Researcher: The target is a bacterial LexA repressor DNA-binding domain-containing protein, with this sequence: MAENLEKPGVPQPARQFTTKQGQYLAFIYNYTAINGRPPSEADMQRYFRTAPPNVHDMILRLDEGGWIERTPGQARSIRVLVPPEELPVLKA

The starting minibinder is: MTEEEYRRRIARNSRSNLRALIEHYREFTDDEEKRRRYASLLEKYPDPDSDPEDLLAELREVVA

This is the structural model for those sequences.
Amino acid sequence: MAENLEKPGVPQPARQFTTKQGQYLAFIYNYTAINGRPPSEADMQRYFRTAPPNVHDMILRLDEGGWIERTPGQARSIRVLVPPEELPVLKA
Amino acid sequence: MTEEEYRRRIARNSRSNLRALIEHYREFTDDEEKRRRYASLLEKYPDPDSDPEDLLAELREVVA
């Protein structure tokens, strides 16, 4: 965990995402790579075992942070803007 | 860190992420055939440093 502090040779985002935000970003990226389309909010509710308002609020925070692109009101429209090599490892 | 070590870490992270989703799908699927296929993928690709593309390609076939 401490080893991911210093990556001077890798571009840093203007704001660092939190540990929980990183888990969502990694999930969205890998889900999309596997399924050929982004996850729905229900897919995220299932994976993270959390309620719909929590997922929705997280998506808004990720959008505000500039780490995703999406079309409000359109399902499965989330695209991760963080380079894949900067994404954390998903927790089991 | 050397370029080779960096690439190995990226591959390991990618493979770890795919394995995490495979475990998730295995736990929640009602399809026993898919459950067996997920378990088989985990056994087939044990090397954390190998290129994750082979695992990803086979996983895509199972989820389809």

Modeller: All the structures and binding changes here are computed predictions, not laboratory measurements.

Researcher: Does the N13K/L21I variant bind better or worse than the starting design?

Modeller: Better; predicted binding improves, and this becomes the working design. Binder Lys13 keeps asparagine's contact with target Val89 and adds hydrogen bonds to the backbone of Glu85 and Leu87, a good use for its long reach and terminal amine. Binder Ile21, further along the same first helix, sits against target Phe27, Asn30 and Ile34 as leucine does, but also reaches Leu90. Either substitution could explain the gain.

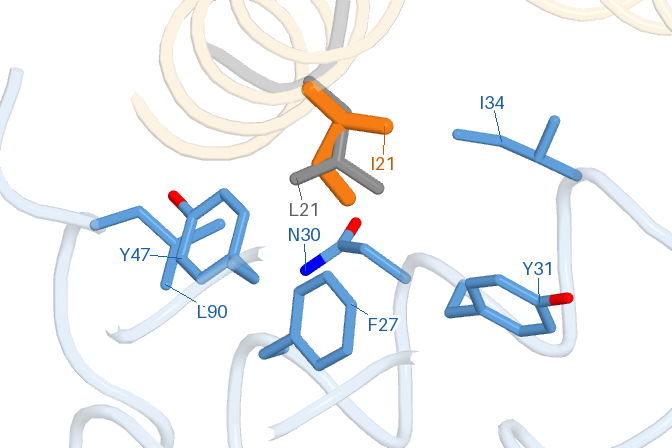
L21I, with the old side chain gray, the new one orange, and target residues including Phe27, Ile34 and Leu90 blue. Here and below, any dashes link polar atoms that lie close in one sampled model; a bond that most other predictions lack is treated as absent in the text.

Researcher: Does I10H/R60V still hold onto the target as well?

Modeller: No, it is predicted to hold on less well. Binder position 10 loses its contact with target Glu85. In the binder's third helix, Val60 still meets target Ile34 but cannot replace arginine's hydrogen bond to the Ala33 backbone. Both losses may matter.

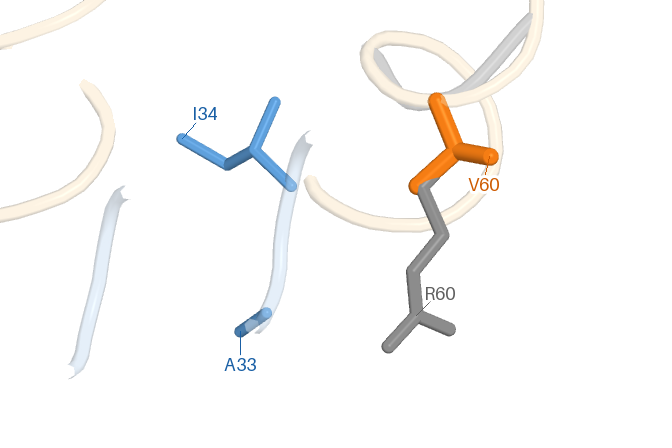
R60V beside target Ala33 and Ile34.

Researcher: Is the effect of K13Y/I21T on affinity positive, negative or null?

Modeller: Strongly negative in the prediction, with no reliable bound arrangement to inspect. I can only infer that tyrosine poorly replaces binder Lys13's bonds to the target backbone, and that small, polar threonine covers target Phe27, Ile34 and Leu90 less well than isoleucine.

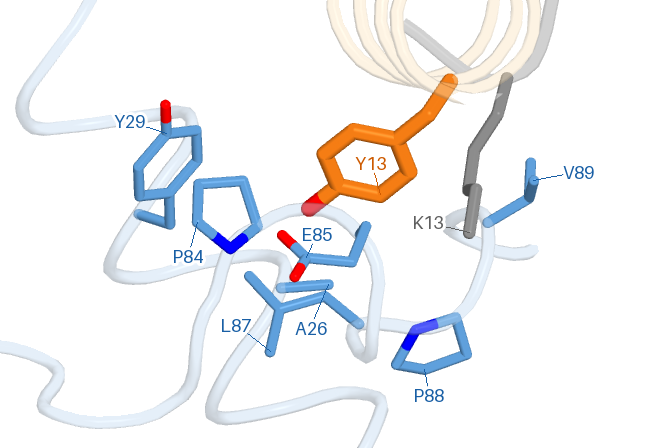
K13Y near target Glu85, Leu87 and Val89.

Researcher: Would I21V/L56Y improve, impair or maintain binding?

Modeller: It is expected to impair it severely. The binder cannot be placed with confidence, so the new contacts are unknown. Binder Ile21 and Leu56 both rest against target Ile34; shortening one while enlarging the other may spoil the fit around it.

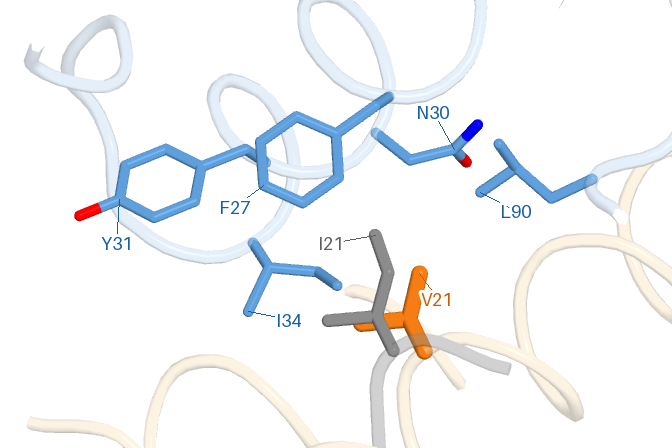
I21V among target Phe27, Asn30, Ile34 and Leu90.

Researcher: How would N17V/Y25I change engagement with the target?

Modeller: It greatly weakens predicted engagement and leaves the binding geometry uncertain. In the working design, binder Asn17 hydrogen-bonds to the backbone of target Pro88 and Leu90, and binder Tyr25 to target Asn35. Neither replacement side chain can form hydrogen bonds, which plausibly contributes.

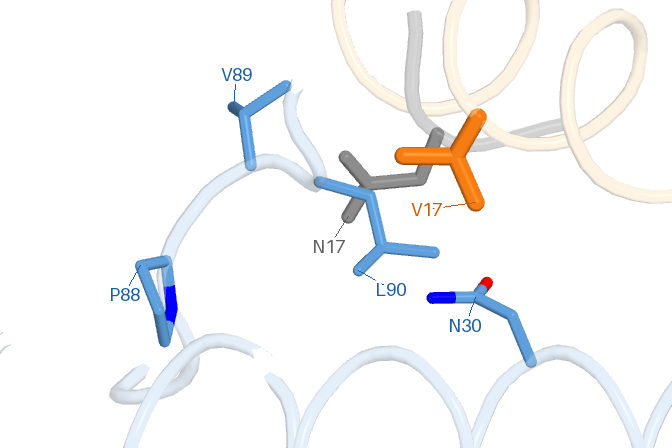
N17V beside target Asn30, Pro88, Val89 and Leu90.

Researcher: I'm deciding whether to order R9K/V63M. Does it bind better or worse than the working design?

Modeller: Far worse; predicted binding drops sharply. Binder position 9 loses its salt bridge to target Glu3. Binder Met63 reaches target Tyr31 as well as valine's partner Ile34, but binder Ile21 leaves target Asn30 and Ile34 and meets Tyr47. The longer methionine may shift the interface, and new backbone hydrogen bonds elsewhere apparently don't compensate.

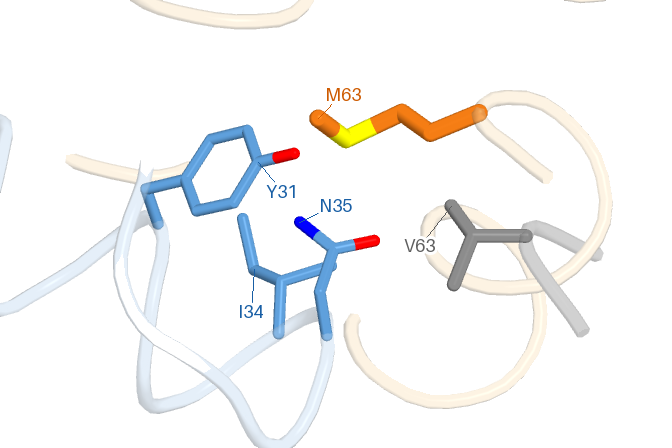
V63M beside target Tyr31, Ile34 and Asn35.

Researcher: Does I21L/V63I hold on as well as the working design?

Modeller: No, its modelled hold is much weaker. Binder Leu21 keeps isoleucine's partners and adds target Tyr47, while binder Ile63 only grazes target Ile34 and Asn35, where valine fits against Ile34. Binder Asn17 also loses target Val89. These modest changes don't fully explain so large a drop, though side-chain shape may matter.

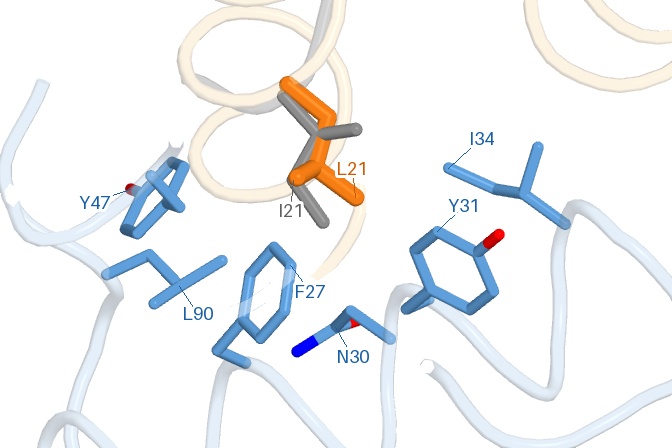
I21L among target Phe27, Ile34, Tyr47 and Leu90.

Researcher: Is the effect of S16A/I22A positive, negative or null?

Modeller: Positive for predicted affinity, so both substitutions join the working design. Binder position 16 only brushes target Val89 before and after, and position 22 has no lasting target contact. Elsewhere, binder Leu56 gains target Ala33. Alanine favors helices and might steady the binder's first helix, but the contacts offer little explanation.

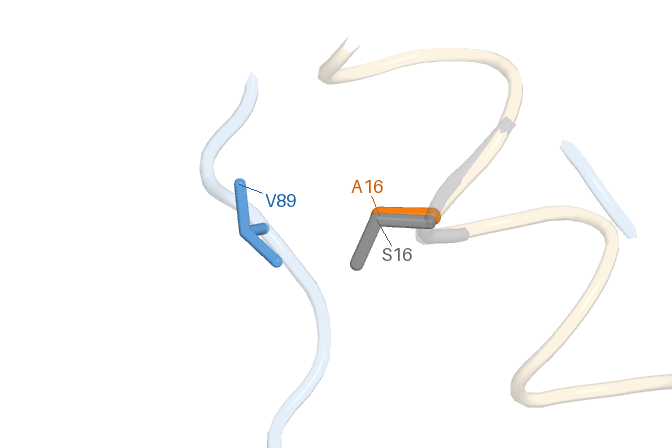
S16A near target Val89.

Researcher: Estimate whether L18R/V63L improves, impairs or maintains binding.

Modeller: The prediction is a severe impairment, without a trustworthy complex. Binder Leu18 and Val63 both lie against target Ile34. Arginine would bring charge to that nonpolar patch, and leucine needs more room than valine, so either could be disruptive.

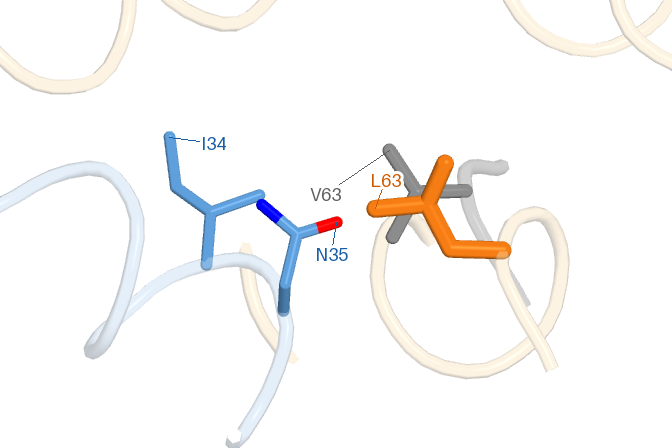
V63L beside target Ile34 and Asn35.

Researcher: How would I10L/R19M change engagement?

Modeller: It leaves predicted engagement about the same, and neither substitution is kept. Binder Leu10 retains isoleucine's contact with target Glu85 and adds Leu5, without evident benefit. Binder position 19 makes no persistent target contact as either arginine or methionine.

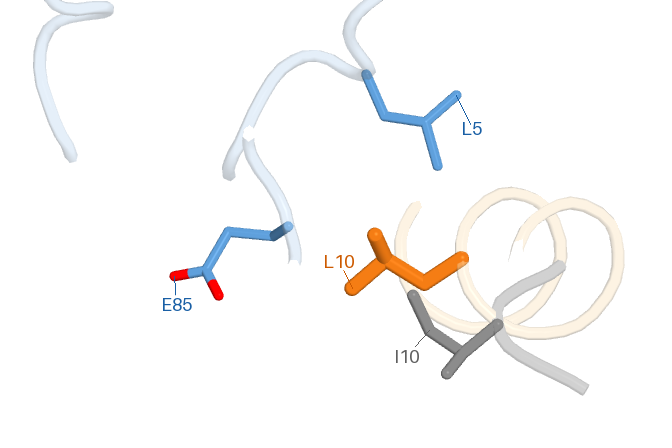
I10L with target Leu5 and Glu85.

Researcher: Does L18Y/I21H bind better or worse?

Modeller: Far worse; computed binding falls steeply. Binder His21 keeps only target Ile34, giving up isoleucine's contacts with Phe27, Asn30 and Leu90. Its polar ring probably suits this largely nonpolar surface poorly. Binder Tyr18 stays on target Ile34 and adds Asn30, though its bulk may also disturb the fit. Hydrogen bonds disappear too, from binder Asn17 to the target Pro88 backbone and from binder Tyr25 to target Asn35.

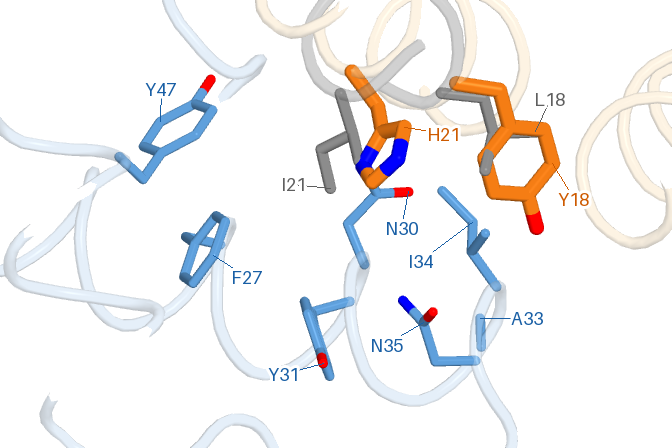
I21H and L18Y near target Phe27, Asn30 and Ile34.

Researcher: Does K13R/L59V still hold onto the target as well?

Modeller: No, its predicted hold is weaker. Binder Arg13 keeps the hydrogen bond to target Glu85's backbone but loses lysine's bond to Leu87 and contact with Pro88. Positive charge alone may therefore be insufficient here. Binder Val59 still touches target Ile34, though being smaller than leucine could also cost something.

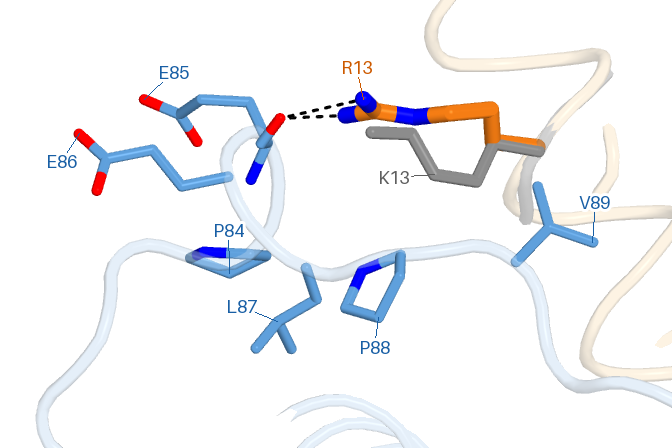
K13R beside target Glu85, Leu87, Pro88 and Val89.

Researcher: Is the effect of N17F/H24L on affinity positive, negative or null?

Modeller: It is predicted to be strongly negative, and the binder's placement is too uncertain to read new contacts. Phenylalanine lacks the amide that lets binder Asn17 hydrogen-bond to the target loop at Pro88 and Leu90, and it is much bulkier. Leucine may also fit differently where binder His24 lies against target Arg46 and Tyr47. As with N17V/Y25I, losing asparagine is a plausible cause, but the second substitution prevents a clean attribution.

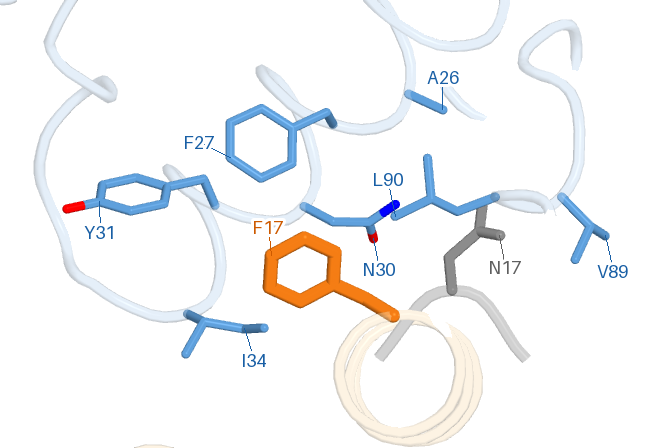
N17F near target Asn30, Val89 and Leu90.

Researcher: Would A20V/Y25F improve, impair or maintain binding?

Modeller: It is expected to roughly maintain it, and the working design stays as it is. Binder Val20 keeps alanine's contact with target Leu90 and adds Ala92. Binder Phe25, without tyrosine's hydroxyl, loses the hydrogen bond to target Asn35 but settles against Tyr31 and Ile34. That bond may be dispensable, or the added nonpolar contacts may offset its loss.

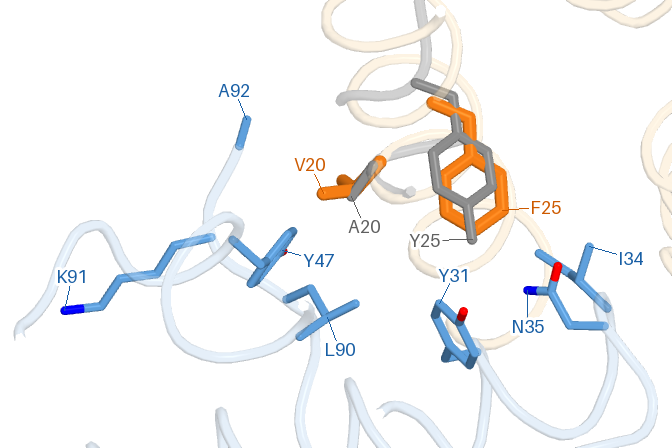
Y25F and A20V with target Tyr31, Ile34, Asn35, Leu90 and Ala92.

Researcher: How would L56V/V63P change engagement?

Modeller: It greatly weakens modelled engagement. Binder Leu56 rests on target Ala33 and Ile34, and binder Val63 on Ile34, but neither replacement keeps a lasting target contact. Valine may be too short to bridge the gap from position 56, while proline could distort the end of the third helix.

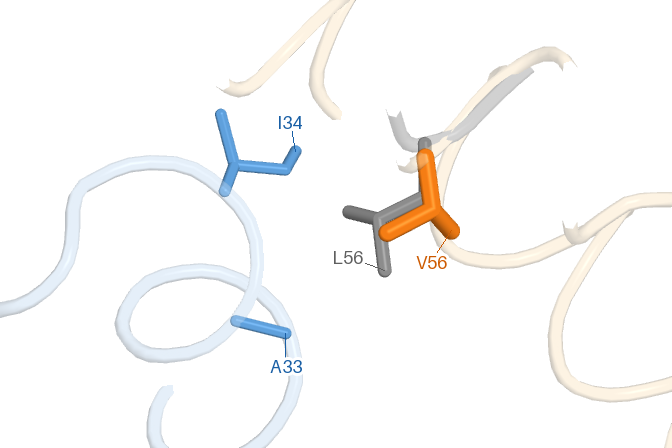
L56V beside target Ala33 and Ile34.

Researcher: Does I10N/I21F bind better or worse than the working design?

Modeller: Worse; predicted binding drops. Binder Asn10 only skims target Glu85, where isoleucine makes fuller contact. Binder Phe21 retains all of Ile21's partners and adds target Tyr31, yet binder Leu56 loses target Ala33. The larger ring may nudge the third helix away, or the cost may lie at position 10. Touching more residues does not necessarily mean a better fit.

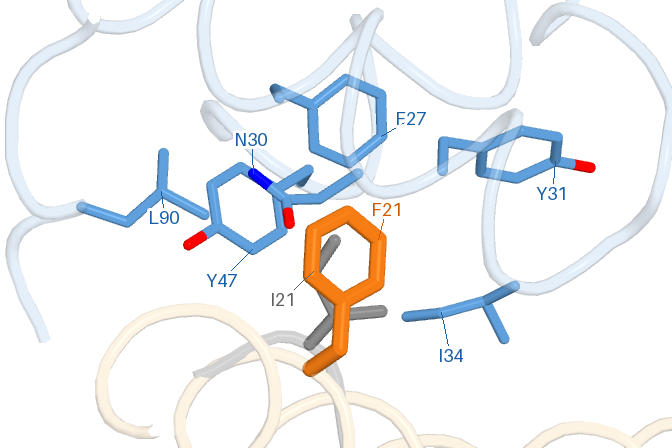
I21F among target Phe27, Tyr31, Ile34 and Leu90.

Researcher: Does F28H/D54A hold on as well as before?

Modeller: Yes, and it is predicted to hold even better, so both substitutions enter the working design. Binder His28 only grazes target Arg49, against which phenylalanine lies more fully. Binder position 54 has no persistent target contact either way, while binder Val63 gains target Asn35. Alanine might stabilize the third helix better than aspartate, but the contacts don't clearly account for the gain.

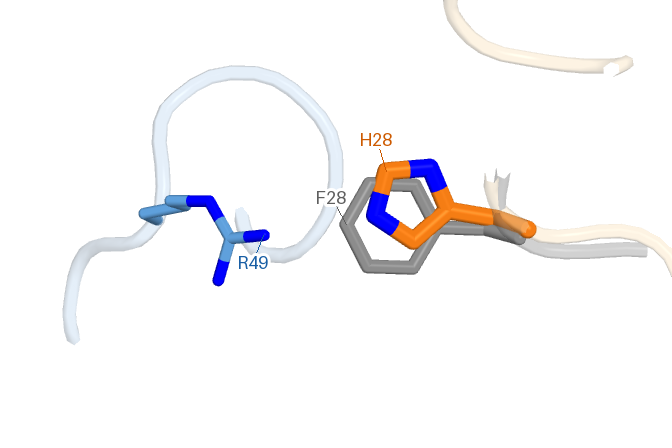
F28H beside target Arg49.

Researcher: Is the effect of I10H/K13F positive, negative or null?

Modeller: Strongly negative for computed affinity. Binder Phe13 still meets target Val89, but its ring cannot make lysine's hydrogen bonds to the Glu85 and Leu87 backbone. Binder His10 trades isoleucine's contact with target Glu85 for a faint touch on Pro84. Together these probably loosen this end of the first helix from the target.

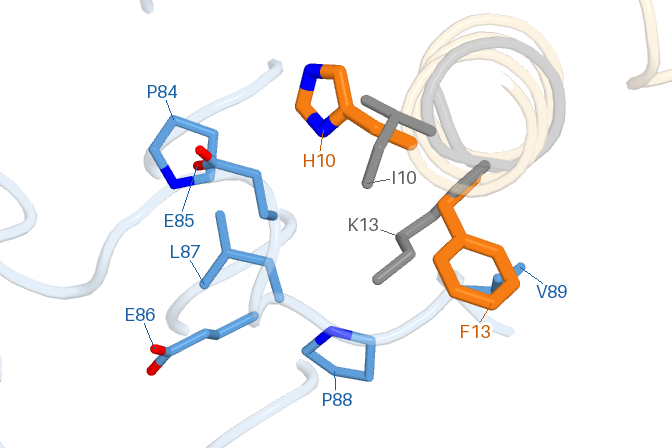
K13F and I10H near target Pro84, Glu85, Leu87 and Val89.

Researcher: Which design is best overall?

Modeller: The one carrying N13K/S16A/L21I/I22A/F28H/D54A. It is predicted to bind far better than the starting design, with a confidently modelled interface. Its sequence is: MTEEEYRRRIARKSRANLRAIAEHYREHTDDEEKRRRYASLLEKYPDPDSDPEALLAELREVVA

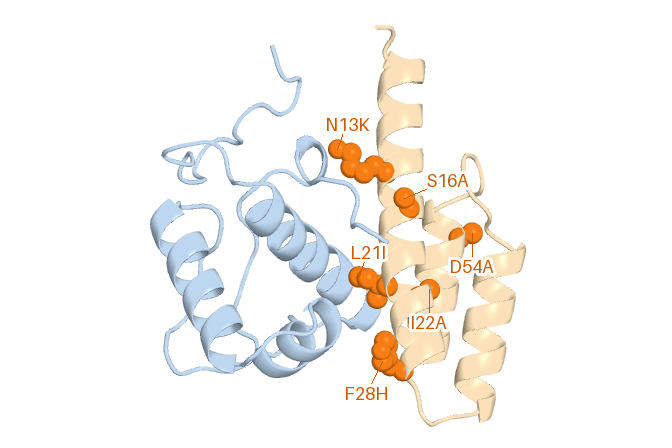
The whole final complex, with the target pale blue, the binder pale orange, and side chains that differ from the start as orange spheres.

Researcher: What does this target want from a binder?

Modeller: The predictions favor a closely fitted nonpolar cluster around target Ile34, built from binder Leu18 and Ile21 on the first helix and Leu56, Leu59 and Val63 on the third. Ile21 also reaches target Phe27, Asn30, Tyr31 and Leu90. Every variant replacing binder Ile21 or Val63 fares worse, even with similar side chains, which suggests that shape matters as well as hydrophobicity.

They also favor side chains that hydrogen-bond to the target's backbone: binder Lys13 to Glu85 and Leu87, binder Asn17 to Pro88 and Leu90, and binder Arg60 to Ala33. There seems to be more freedom at binder position 10, which accepts isoleucine or leucine, at 20, which accepts alanine or valine, and at 25, which accepts tyrosine or phenylalanine. Alanines at 16, 22 and 54 and histidine at 28 accompany gains despite little direct contact.

The predictions argue against putting charged, polar or bulky residues into the nonpolar cluster, shortening its side chains, or swapping the backbone-bonding residues for aromatic or nonpolar ones. Because the substitutions come in pairs, each single-position preference remains an inference.